Reshaping a nanobody against a BrnT toxin

A tryptophan on a strand of the target, a bacterial BrnT family toxin, offers its broad ring to the nanobody followed here. The rest of the site combines strands and loops with the nonpolar side of a helix and a scattering of charges. All structures and binding effects described are computed, not measured.

Target sequence: MVYTKNKSFSFEWDNLKSEKNLKKHGVSFELAMTVFDDPWAWITTDEKHSTVTEVREWIVGLSDNGVLVVVFTKRLHGKVYRIISARAASRRERRIYEDFKKLSF

Starting nanobody: QLQLVESGGGLVQAGGSLRLSCTASGRTDNMGWFRQGPGKEREFVALIMVSIGKTYYADSVKGRFTISRDNAKNTLYLQMNSLKSEDTAVYYCAAAYFDRDLEEMYVYWGKGTRVTVSS

Structure prediction before any mutation:
Amino acid sequence: MVYTKNKSFSFEWDNLKSEKNLKKHGVSFELAMTVFDDPWAWITTDEKHSTVTEVREWIVGLSDNGVLVVVFTKRLHGKVYRIISARAASRRERRIYEDFKKLSF
Amino acid sequence: QLQLVESGGGLVQAGGSLRLSCTASGRTDNMGWFRQGPGKEREFVALIMVSIGKTYYADSVKGRFTISRDNAKNTLYLQMNSLKSEDTAVYYCAAAYFDRDLEEMYVYWGKGTRVTVSS
Repeated sequence: MVYTKNKSFSFEWDNLKSEKNLKKHGVSFELAMTVFDDPWAWITTDEKHSTVTEVREWIVGLSDNGVLVVVFTKRLHGKVYRIISARAASRRERRIYEDFKKLSF
Repeated sequence: QLQLVESGGGLVQAGGSLRLSCTASGRTDNMGWFRQGPGKEREFVALIMVSIGKTYYADSVKGRFTISRDNAKNTLYLQMNSLKSEDTAVYYCAAAYFDRDLEEMYVYWGKGTRVTVSS
């Protein structure tokens, strides 16, 4: 599945993984894409699940329905973001998100 | 320990330009510029999400300031154009690191570089 949100980049994902993620976490990858529009999102490397050939990253931010943690990787020199998983942020993760947002105000 | 070293501050006349630099001693994913004017609290200036290249600006600097990063040099920049007296401040580079095991956000600050805008 390929979605183009703006001129700079697009999204992709495995449809079977998207279906499993929705059953497991209640979060669609379509919803997960909306986190990338949050100016106050933060990104970190997922070193535990990264390999030499695939660097996985977290983006934590406000979606159209709540704060999510989205795991993604970059393809084609950052022109494509592949969504790997998505879930609602925990209470602690949400507090970290809110505290990080406060640094910007 | 992550170290952030700013440079490029100085005295400039209103309407002029300056470019600030911040070199990081290690890998960073989330970086920004903040400033503190005389008698004021520190305020947000600009932010870059380094991994995806998205940038955000305080309303007071939009259209005049540009944040950017040279990944090869591990250096963050702030290009400041059309400077005004109210831009006079100490400018701080900041970076954030999230430790997933401890579930904690660590914020690192540079020592700051002074910008004075005269009329």

Numbering runs sequentially along each chain and follows no antibody scheme, and that tryptophan is the target's Trp42. Swaps are always in the binder. Each variant is built on the running best, initially the starting nanobody, and its swaps carry forward only if it takes that place.

The first variant has glutamate in place of Asn30, threonine in place of Leu47 and valine in place of Ser51. On the target, Asn30 touches Trp42 and hydrogen-bonds to the Ile43 backbone, Leu47 rests on Trp40, and Ser51 hydrogen-bonds to Glu57 and Lys74. The variant shows poorer predicted binding. Those side-chain hydrogen bonds disappear and Thr47 finds no lasting partner, so any of the swaps could be responsible.

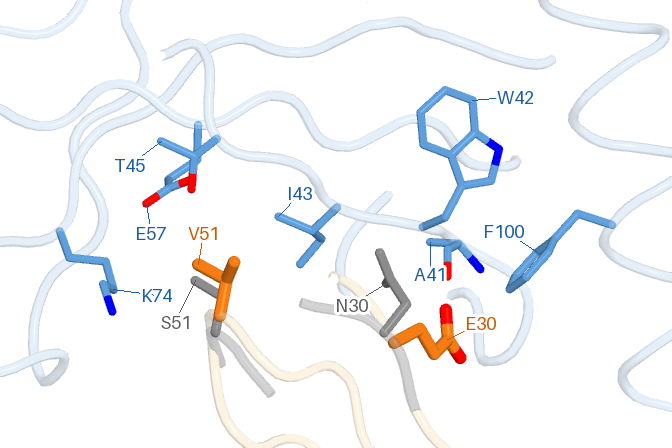
Valine in place of Ser51 and glutamate in place of Asn30, with old side chains gray, new ones orange and target residues, including Ile43, Glu57 and Lys74, blue. Each close-up shows one of several predicted models, with close polar atoms joined by dashes; the text goes by what most predictions agree on, which may be fewer bonds.

Next come arginine in place of Met49, which lies against target Ala41 and Ile43, and threonine in place of Glu104, which grazes target Arg92 and Ile96. Under these swaps, predicted affinity moves sharply downward. The binder cannot be placed reliably, so contacts offer no explanation, though a charge plausibly suits that nonpolar patch badly.

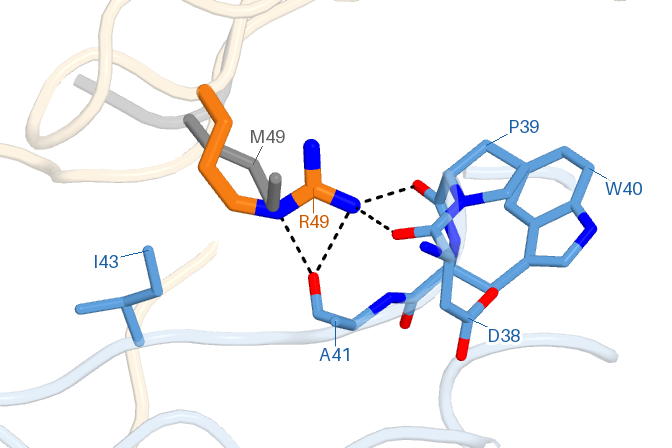
Arginine in place of Met49, with target Ala41 and Ile43.

Now take leucine in place of Ile52, which touches target Ile43, Phe72 and Tyr81, and proline in place of Asp101, which forms a salt bridge with target Lys48. Introducing them lowers the computed affinity. Leu52 keeps those neighbors and adds target Phe36, while Pro101 loses touch with the target. The broken salt bridge or proline's rigid backbone is the likelier cost.

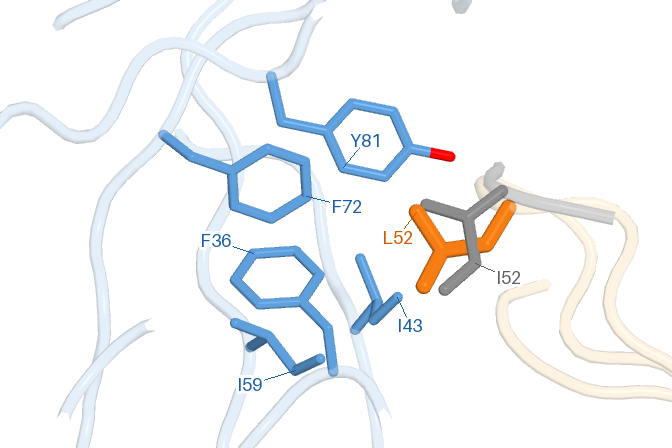
Leucine in place of Ile52, with target Phe36, Ile43, Phe72 and Tyr81.

Threonine in place of Arg27 accompanies tryptophan in place of Lys54. Arg27 only brushes target Thr45, whereas Lys54 bonds to the target's Phe36 backbone and pairs with its Asp37. After these swaps, the binder is expected to show a large loss in affinity. No dependable pose emerges, so blaming the lost lysine is a guess.

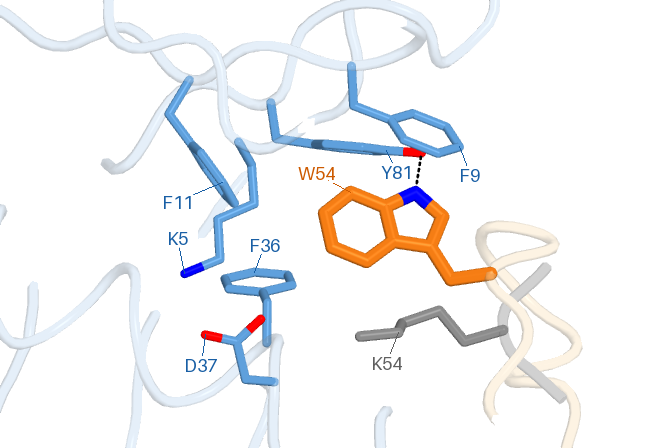
Tryptophan in place of Lys54, with target Phe36 and Asp37.

Tyrosine goes in place of both Phe98, which lies on target Trp42, Thr44 and Ile96, and Glu103, which forms a salt bridge and a backbone hydrogen bond with target Arg92. This variant shows essentially unchanged predicted binding and is not kept. Tyr98 retains the same partners, while Tyr103 simply leans on the arginine, suggesting that this charge pair is dispensable.

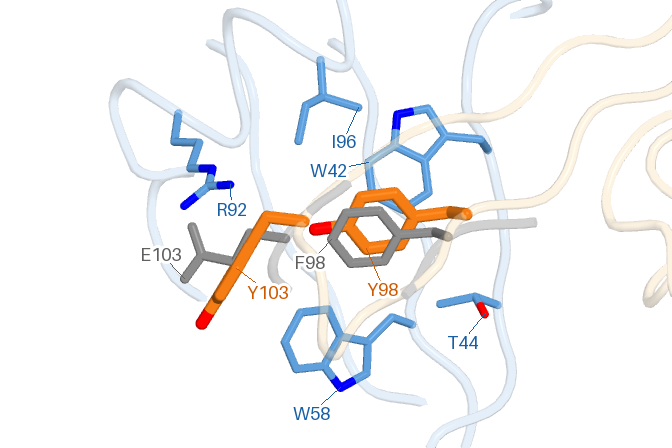
Tyrosines in place of Phe98 and Glu103, with target Trp42, Arg92 and Ile96.

Consider methionine in place of Asn30, isoleucine in place of Ser51 and asparagine in place of Arg100. Asn30 and Ser51 make the hydrogen bonds described above, and Arg100 pairs with target Asp46 while lying on target Trp58. Under these swaps, modelled affinity moves downward. Met30 and Ile51 gain packing but give up side-chain hydrogen bonds, and Asn100 keeps only Trp58. Added packing apparently fails to repay the polar losses.

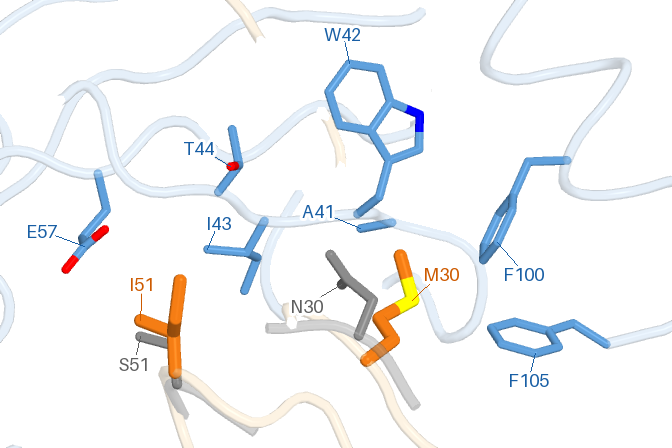
Isoleucine in place of Ser51 and methionine in place of Asn30, with target Trp42, Ile43 and Glu57.

The next pair is lysine in place of Asp29, which skims target Ile43 through Thr45, and phenylalanine in place of Tyr56, which sits on target Pro39. Introducing them lowers predicted affinity. Lys29 stays marginal and Phe56 adds target Asp37 and Asp38, but binder Asn30 and Met49 both lose their hold on target Ile43. The harm may be indirect.

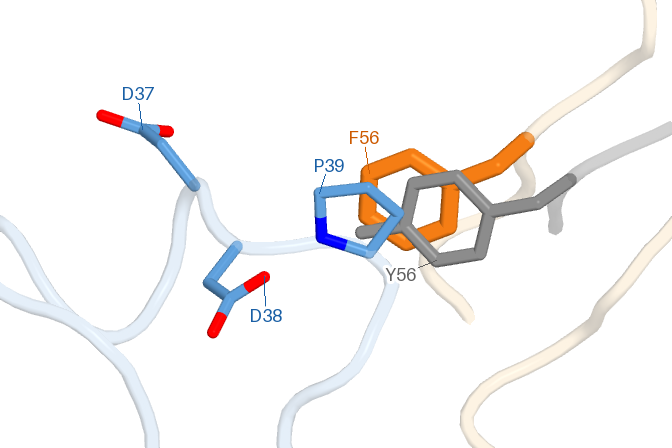
Phenylalanine in place of Tyr56, with target Asp37, Asp38 and Pro39.

Proline in place of Asn30 and tryptophan in place of Leu47 alter partners of the target's Ile43 backbone and Trp40, respectively. After these swaps, the binder is predicted to lose much of its affinity. Its position is too uncertain for reading contacts, although proline cannot donate a hydrogen bond and tryptophan may crowd the interface.

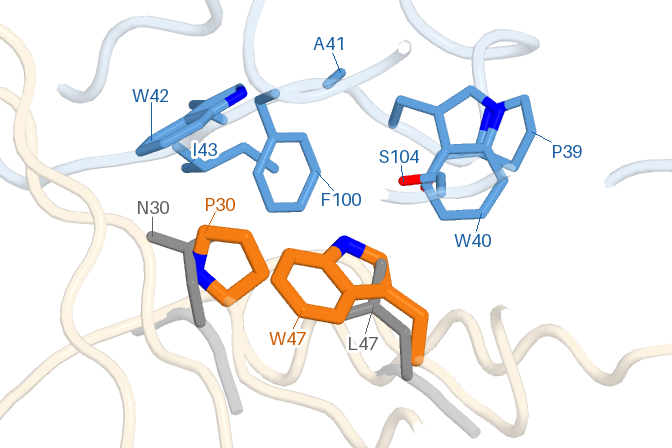
Proline in place of Asn30 and tryptophan in place of Leu47, with target Trp40, Trp42 and Ile43.

Another variant puts methionine in place of Tyr56, on target Pro39, and glutamine in place of Glu103, the partner of target Arg92. It shows better predicted binding and becomes the running best. Met56 reaches target Trp40 as well as Pro39, and Gln103 stays against Arg92 without a salt bridge. Binder Asn30 and Leu47 also pick up target Phe100. A flexible nonpolar chain may fit the Pro39 loop better than a ring, though neither swap is tested alone.

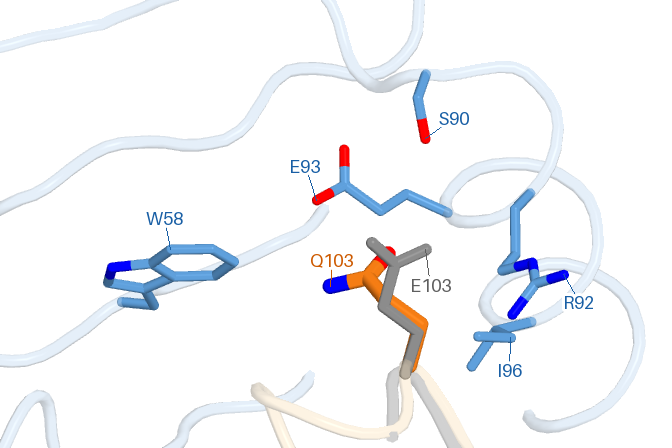
Glutamine in place of Glu103, with target Arg92, Glu93 and Ile96.

Then come glycine in place of Ser51, which bonds to target Glu57 and Lys74, and tyrosine back in place of Met56, which covers target Pro39 and Trp40. Under these swaps, computed affinity moves far downward. Gly51 scarcely reaches Lys74, and Tyr56 lets go of Trp40. Both losses probably contribute.

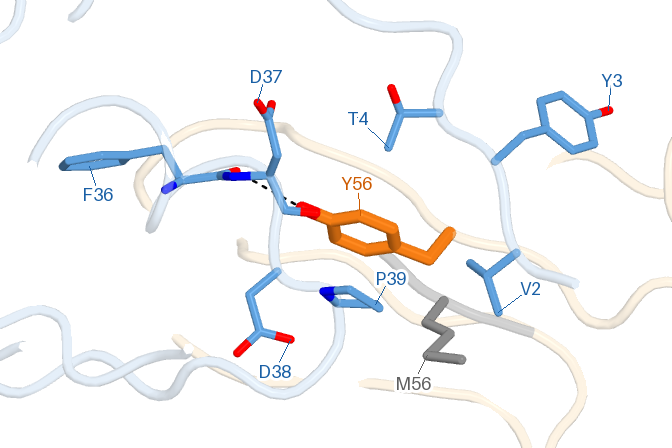
Tyrosine in place of Met56, with target Asp37, Asp38 and Pro39.

Alanine in place of Asp29 is paired with methionine in place of Asn30. Asp29 touches target Ile43 near the like charge of target Glu57, and Asn30 bonds to the Ile43 backbone. Introducing the pair greatly lowers predicted affinity. Ala29 hardly meets the target, and Met30 keeps the packing but not the hydrogen bond. A looser grip on this strand seems to outweigh any relief from repulsion.

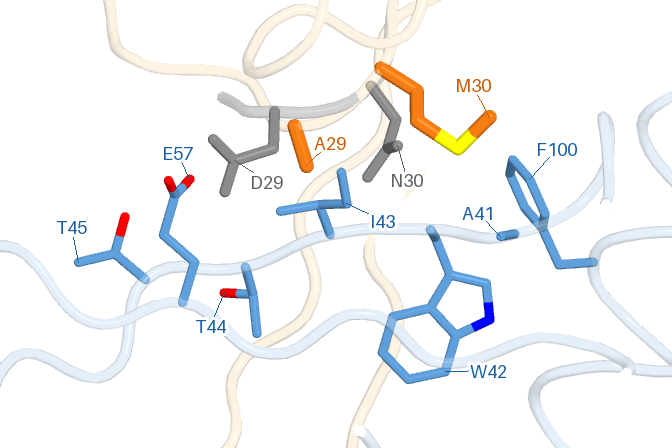
Methionine in place of Asn30 and alanine in place of Asp29, with target Trp42, Ile43 and Glu57.

Next are phenylalanine in place of Met49, on target Ala41 and Ile43, and glutamine in place of Arg100, which is salt-bridged to target Asp46. After these swaps, the binder is expected to fall far below the running best in affinity. Gln100 still hydrogen-bonds to Asp46, but Phe49 leaves Ile43 for target Pro39 and Trp40, and binder Asn30 loses its bond to the strand. The ring may be displacing its neighbors.

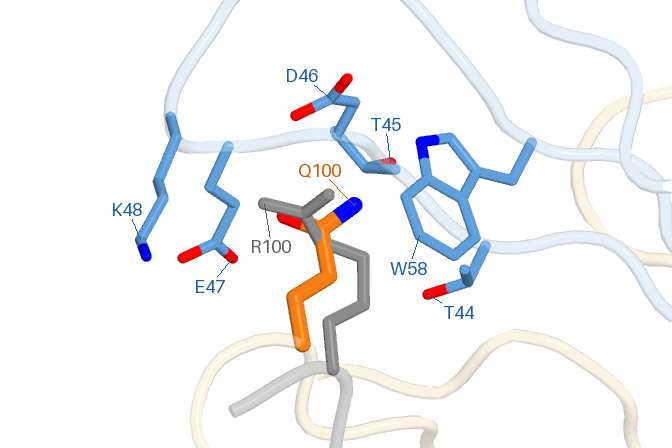
Glutamine in place of Arg100, with target Asp46 and Trp58.

Now consider glutamine in place of Asn30, tyrosine in place of Ala96 and threonine in place of Arg100. On the target, Asn30 holds the Ile43 backbone, Ala96 touches Phe100, and Arg100 meets Thr44, Asp46 and Trp58. This variant shows better predicted binding, and all three swaps carry forward. Gln30 preserves the hydrogen bond, Tyr96 lies against target Phe100, and Thr100 keeps only Trp58. The Asp46 salt bridge thus looks optional, and the gain may come from a larger aromatic surface alongside a retained amide.

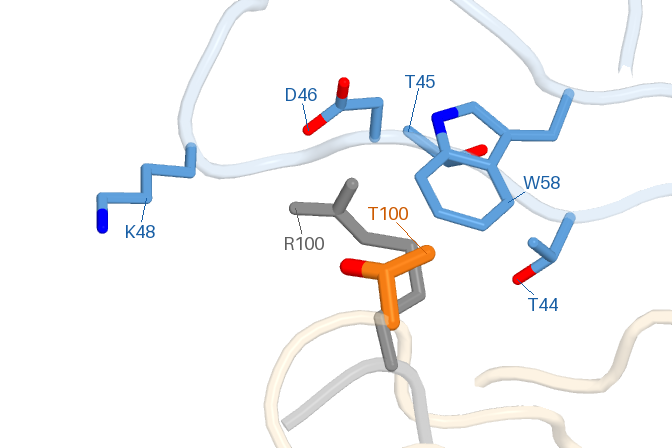
Threonine in place of Arg100, with target Thr44, Asp46 and Trp58.

Leucine goes in place of Met56, on target Pro39 and Trp40, and threonine in place of Glu104, which by now forms a salt bridge with target Arg92. Under these swaps, modelled affinity moves upward, giving a new running best. Leu56 keeps both neighbors, and Thr104 hydrogen-bonds to Arg92. Leucine may cover the loop with less flexibility to surrender. Since Thr104 is accepted here, Arg49 looks the likelier cause of the earlier collapse.

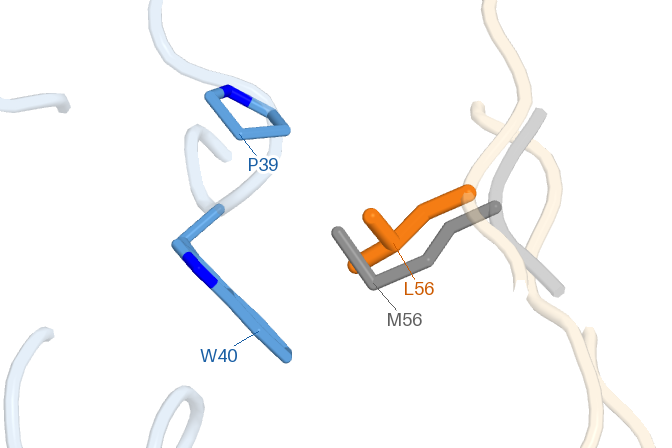
Leucine in place of Met56, with target Pro39 and Trp40.

Threonine then goes in place of both Asp29, which hydrogen-bonds to target Thr44, and Asp101, which pairs with target Lys48. Introducing these lowers predicted affinity. Thr29 stays on the strand, bonding to the target's Ile43 backbone instead, while Thr101 makes no stable contact. Suspicion again falls on the missing salt bridge.

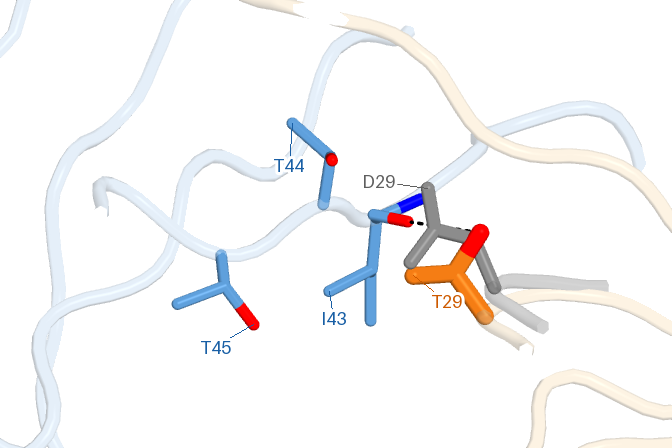
Threonine in place of Asp29, with target Ile43, Thr44 and Thr45.

Take serine in place of Thr100, on target Trp58, and asparagine in place of Val107, which grazes target Leu103. After these swaps, predicted affinity is roughly level with the running best, which stays. Ser100 still meets Trp58, and Asn107 has no steady partner. Binder Lys54 also loses its bond to target Phe36, with little apparent cost.

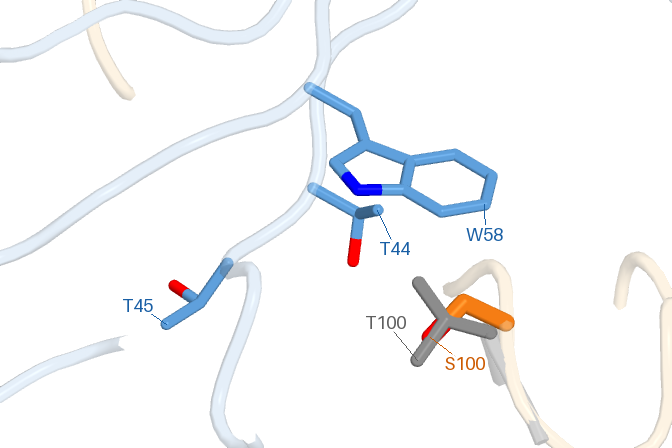
Serine in place of Thr100, with target Thr44, Thr45 and Trp58.

Leucine in place of Asp29 and tyrosine in place of Lys54 change residues that hydrogen-bond to the target's Thr44 and Phe36 backbone, respectively. This variant shows much poorer predicted binding. Leu29 keeps its packing but loses the bond, whereas Tyr54 keeps its bond, and new contacts form near the target's N-terminus. The contacts hardly explain so large a drop, though the removed charges may matter.

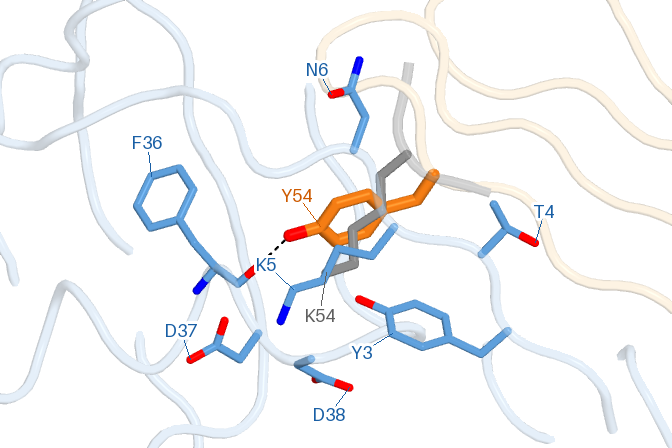
Tyrosine in place of Lys54, with target Lys5, Phe36 and Asp37.

Next come valine in place of Ser51, tyrosine in place of Thr104 and phenylalanine in place of Val107. On the target, Ser51 bonds to Glu57 and Lys74, Thr104 bonds to Arg92, and Val107 brushes Leu103. Under these swaps, computed affinity moves steeply downward. Phe107 settles against Leu103, but Val51 and Tyr104 lose the side-chain hydrogen bonds, probably another poor exchange of polar pairing for bulk.

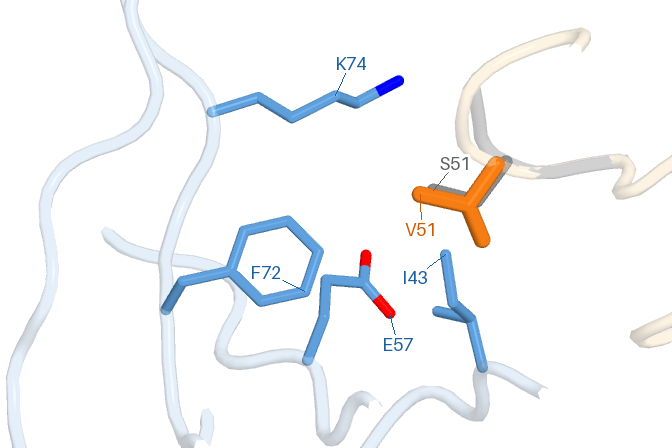
Valine in place of Ser51, with target Ile43, Glu57 and Lys74.

Another variant has arginine in place of Ser51, proline in place of Ile52 and glutamine in place of Asp101. Their target partners are Glu57 and Lys74 for the serine, Ile43 and Tyr81 for the isoleucine, and Lys48 for the aspartate. Introducing these swaps lowers predicted affinity severely. Arg51 pairs with Glu57 but brings its positive charge close to Lys74, Pro52 only skims Tyr81, and Gln101 touches Lys48 without a salt bridge. Each could contribute.

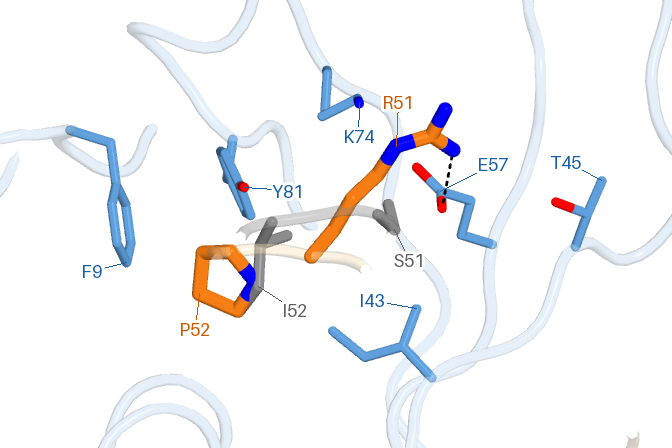
Arginine in place of Ser51 and proline in place of Ile52, with target Glu57, Lys74 and Tyr81.

The overall best design carries Gln30, Leu56, Tyr96, Thr100, Gln103 and Thr104. It is predicted to bind far better than the starting nanobody, and its interface is modelled with confidence.

Final sequence: QLQLVESGGGLVQAGGSLRLSCTASGRTDQMGWFRQGPGKEREFVALIMVSIGKTLYADSVKGRFTISRDNAKNTLYLQMNSLKSEDTAVYYCAAYYFDTDLQTMYVYWGKGTRVTVSS

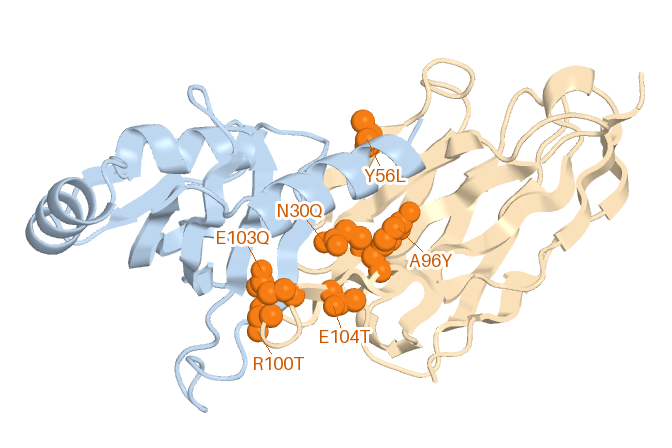
The whole final complex, with the target pale blue, the binder pale orange and side chains that differ from the start as orange spheres.

Because swaps always come in groups, the preferences at individual positions are inferences. The predictions favor a binder that grips the target's Trp42 strand, with Phe98 and Met105 on the ring, an amide at binder position 30 bonding to the Ile43 backbone, and aspartate at 29 beside Thr44. They also favor serine at 51, whose small hydroxyl can serve the opposite charges of target Glu57 and Lys74, along with lysine at 54 and aspartate at 101, the latter facing target Lys48.

Around these polar contacts, they favor fitted packing: binder Met49 and Ile52 on target Ile43, leucine or methionine at 56 on target Pro39 and Trp40, and tyrosine at 96 on target Phe100. Binder positions 100, 103 and 104 accept neutral polar side chains. What the predictions disfavor is giving up the serine at 51, the amide at 30 or the charges at 29, 54 and 101, and putting a charge or a ring at 49, even when the replacement appears to touch more of the target.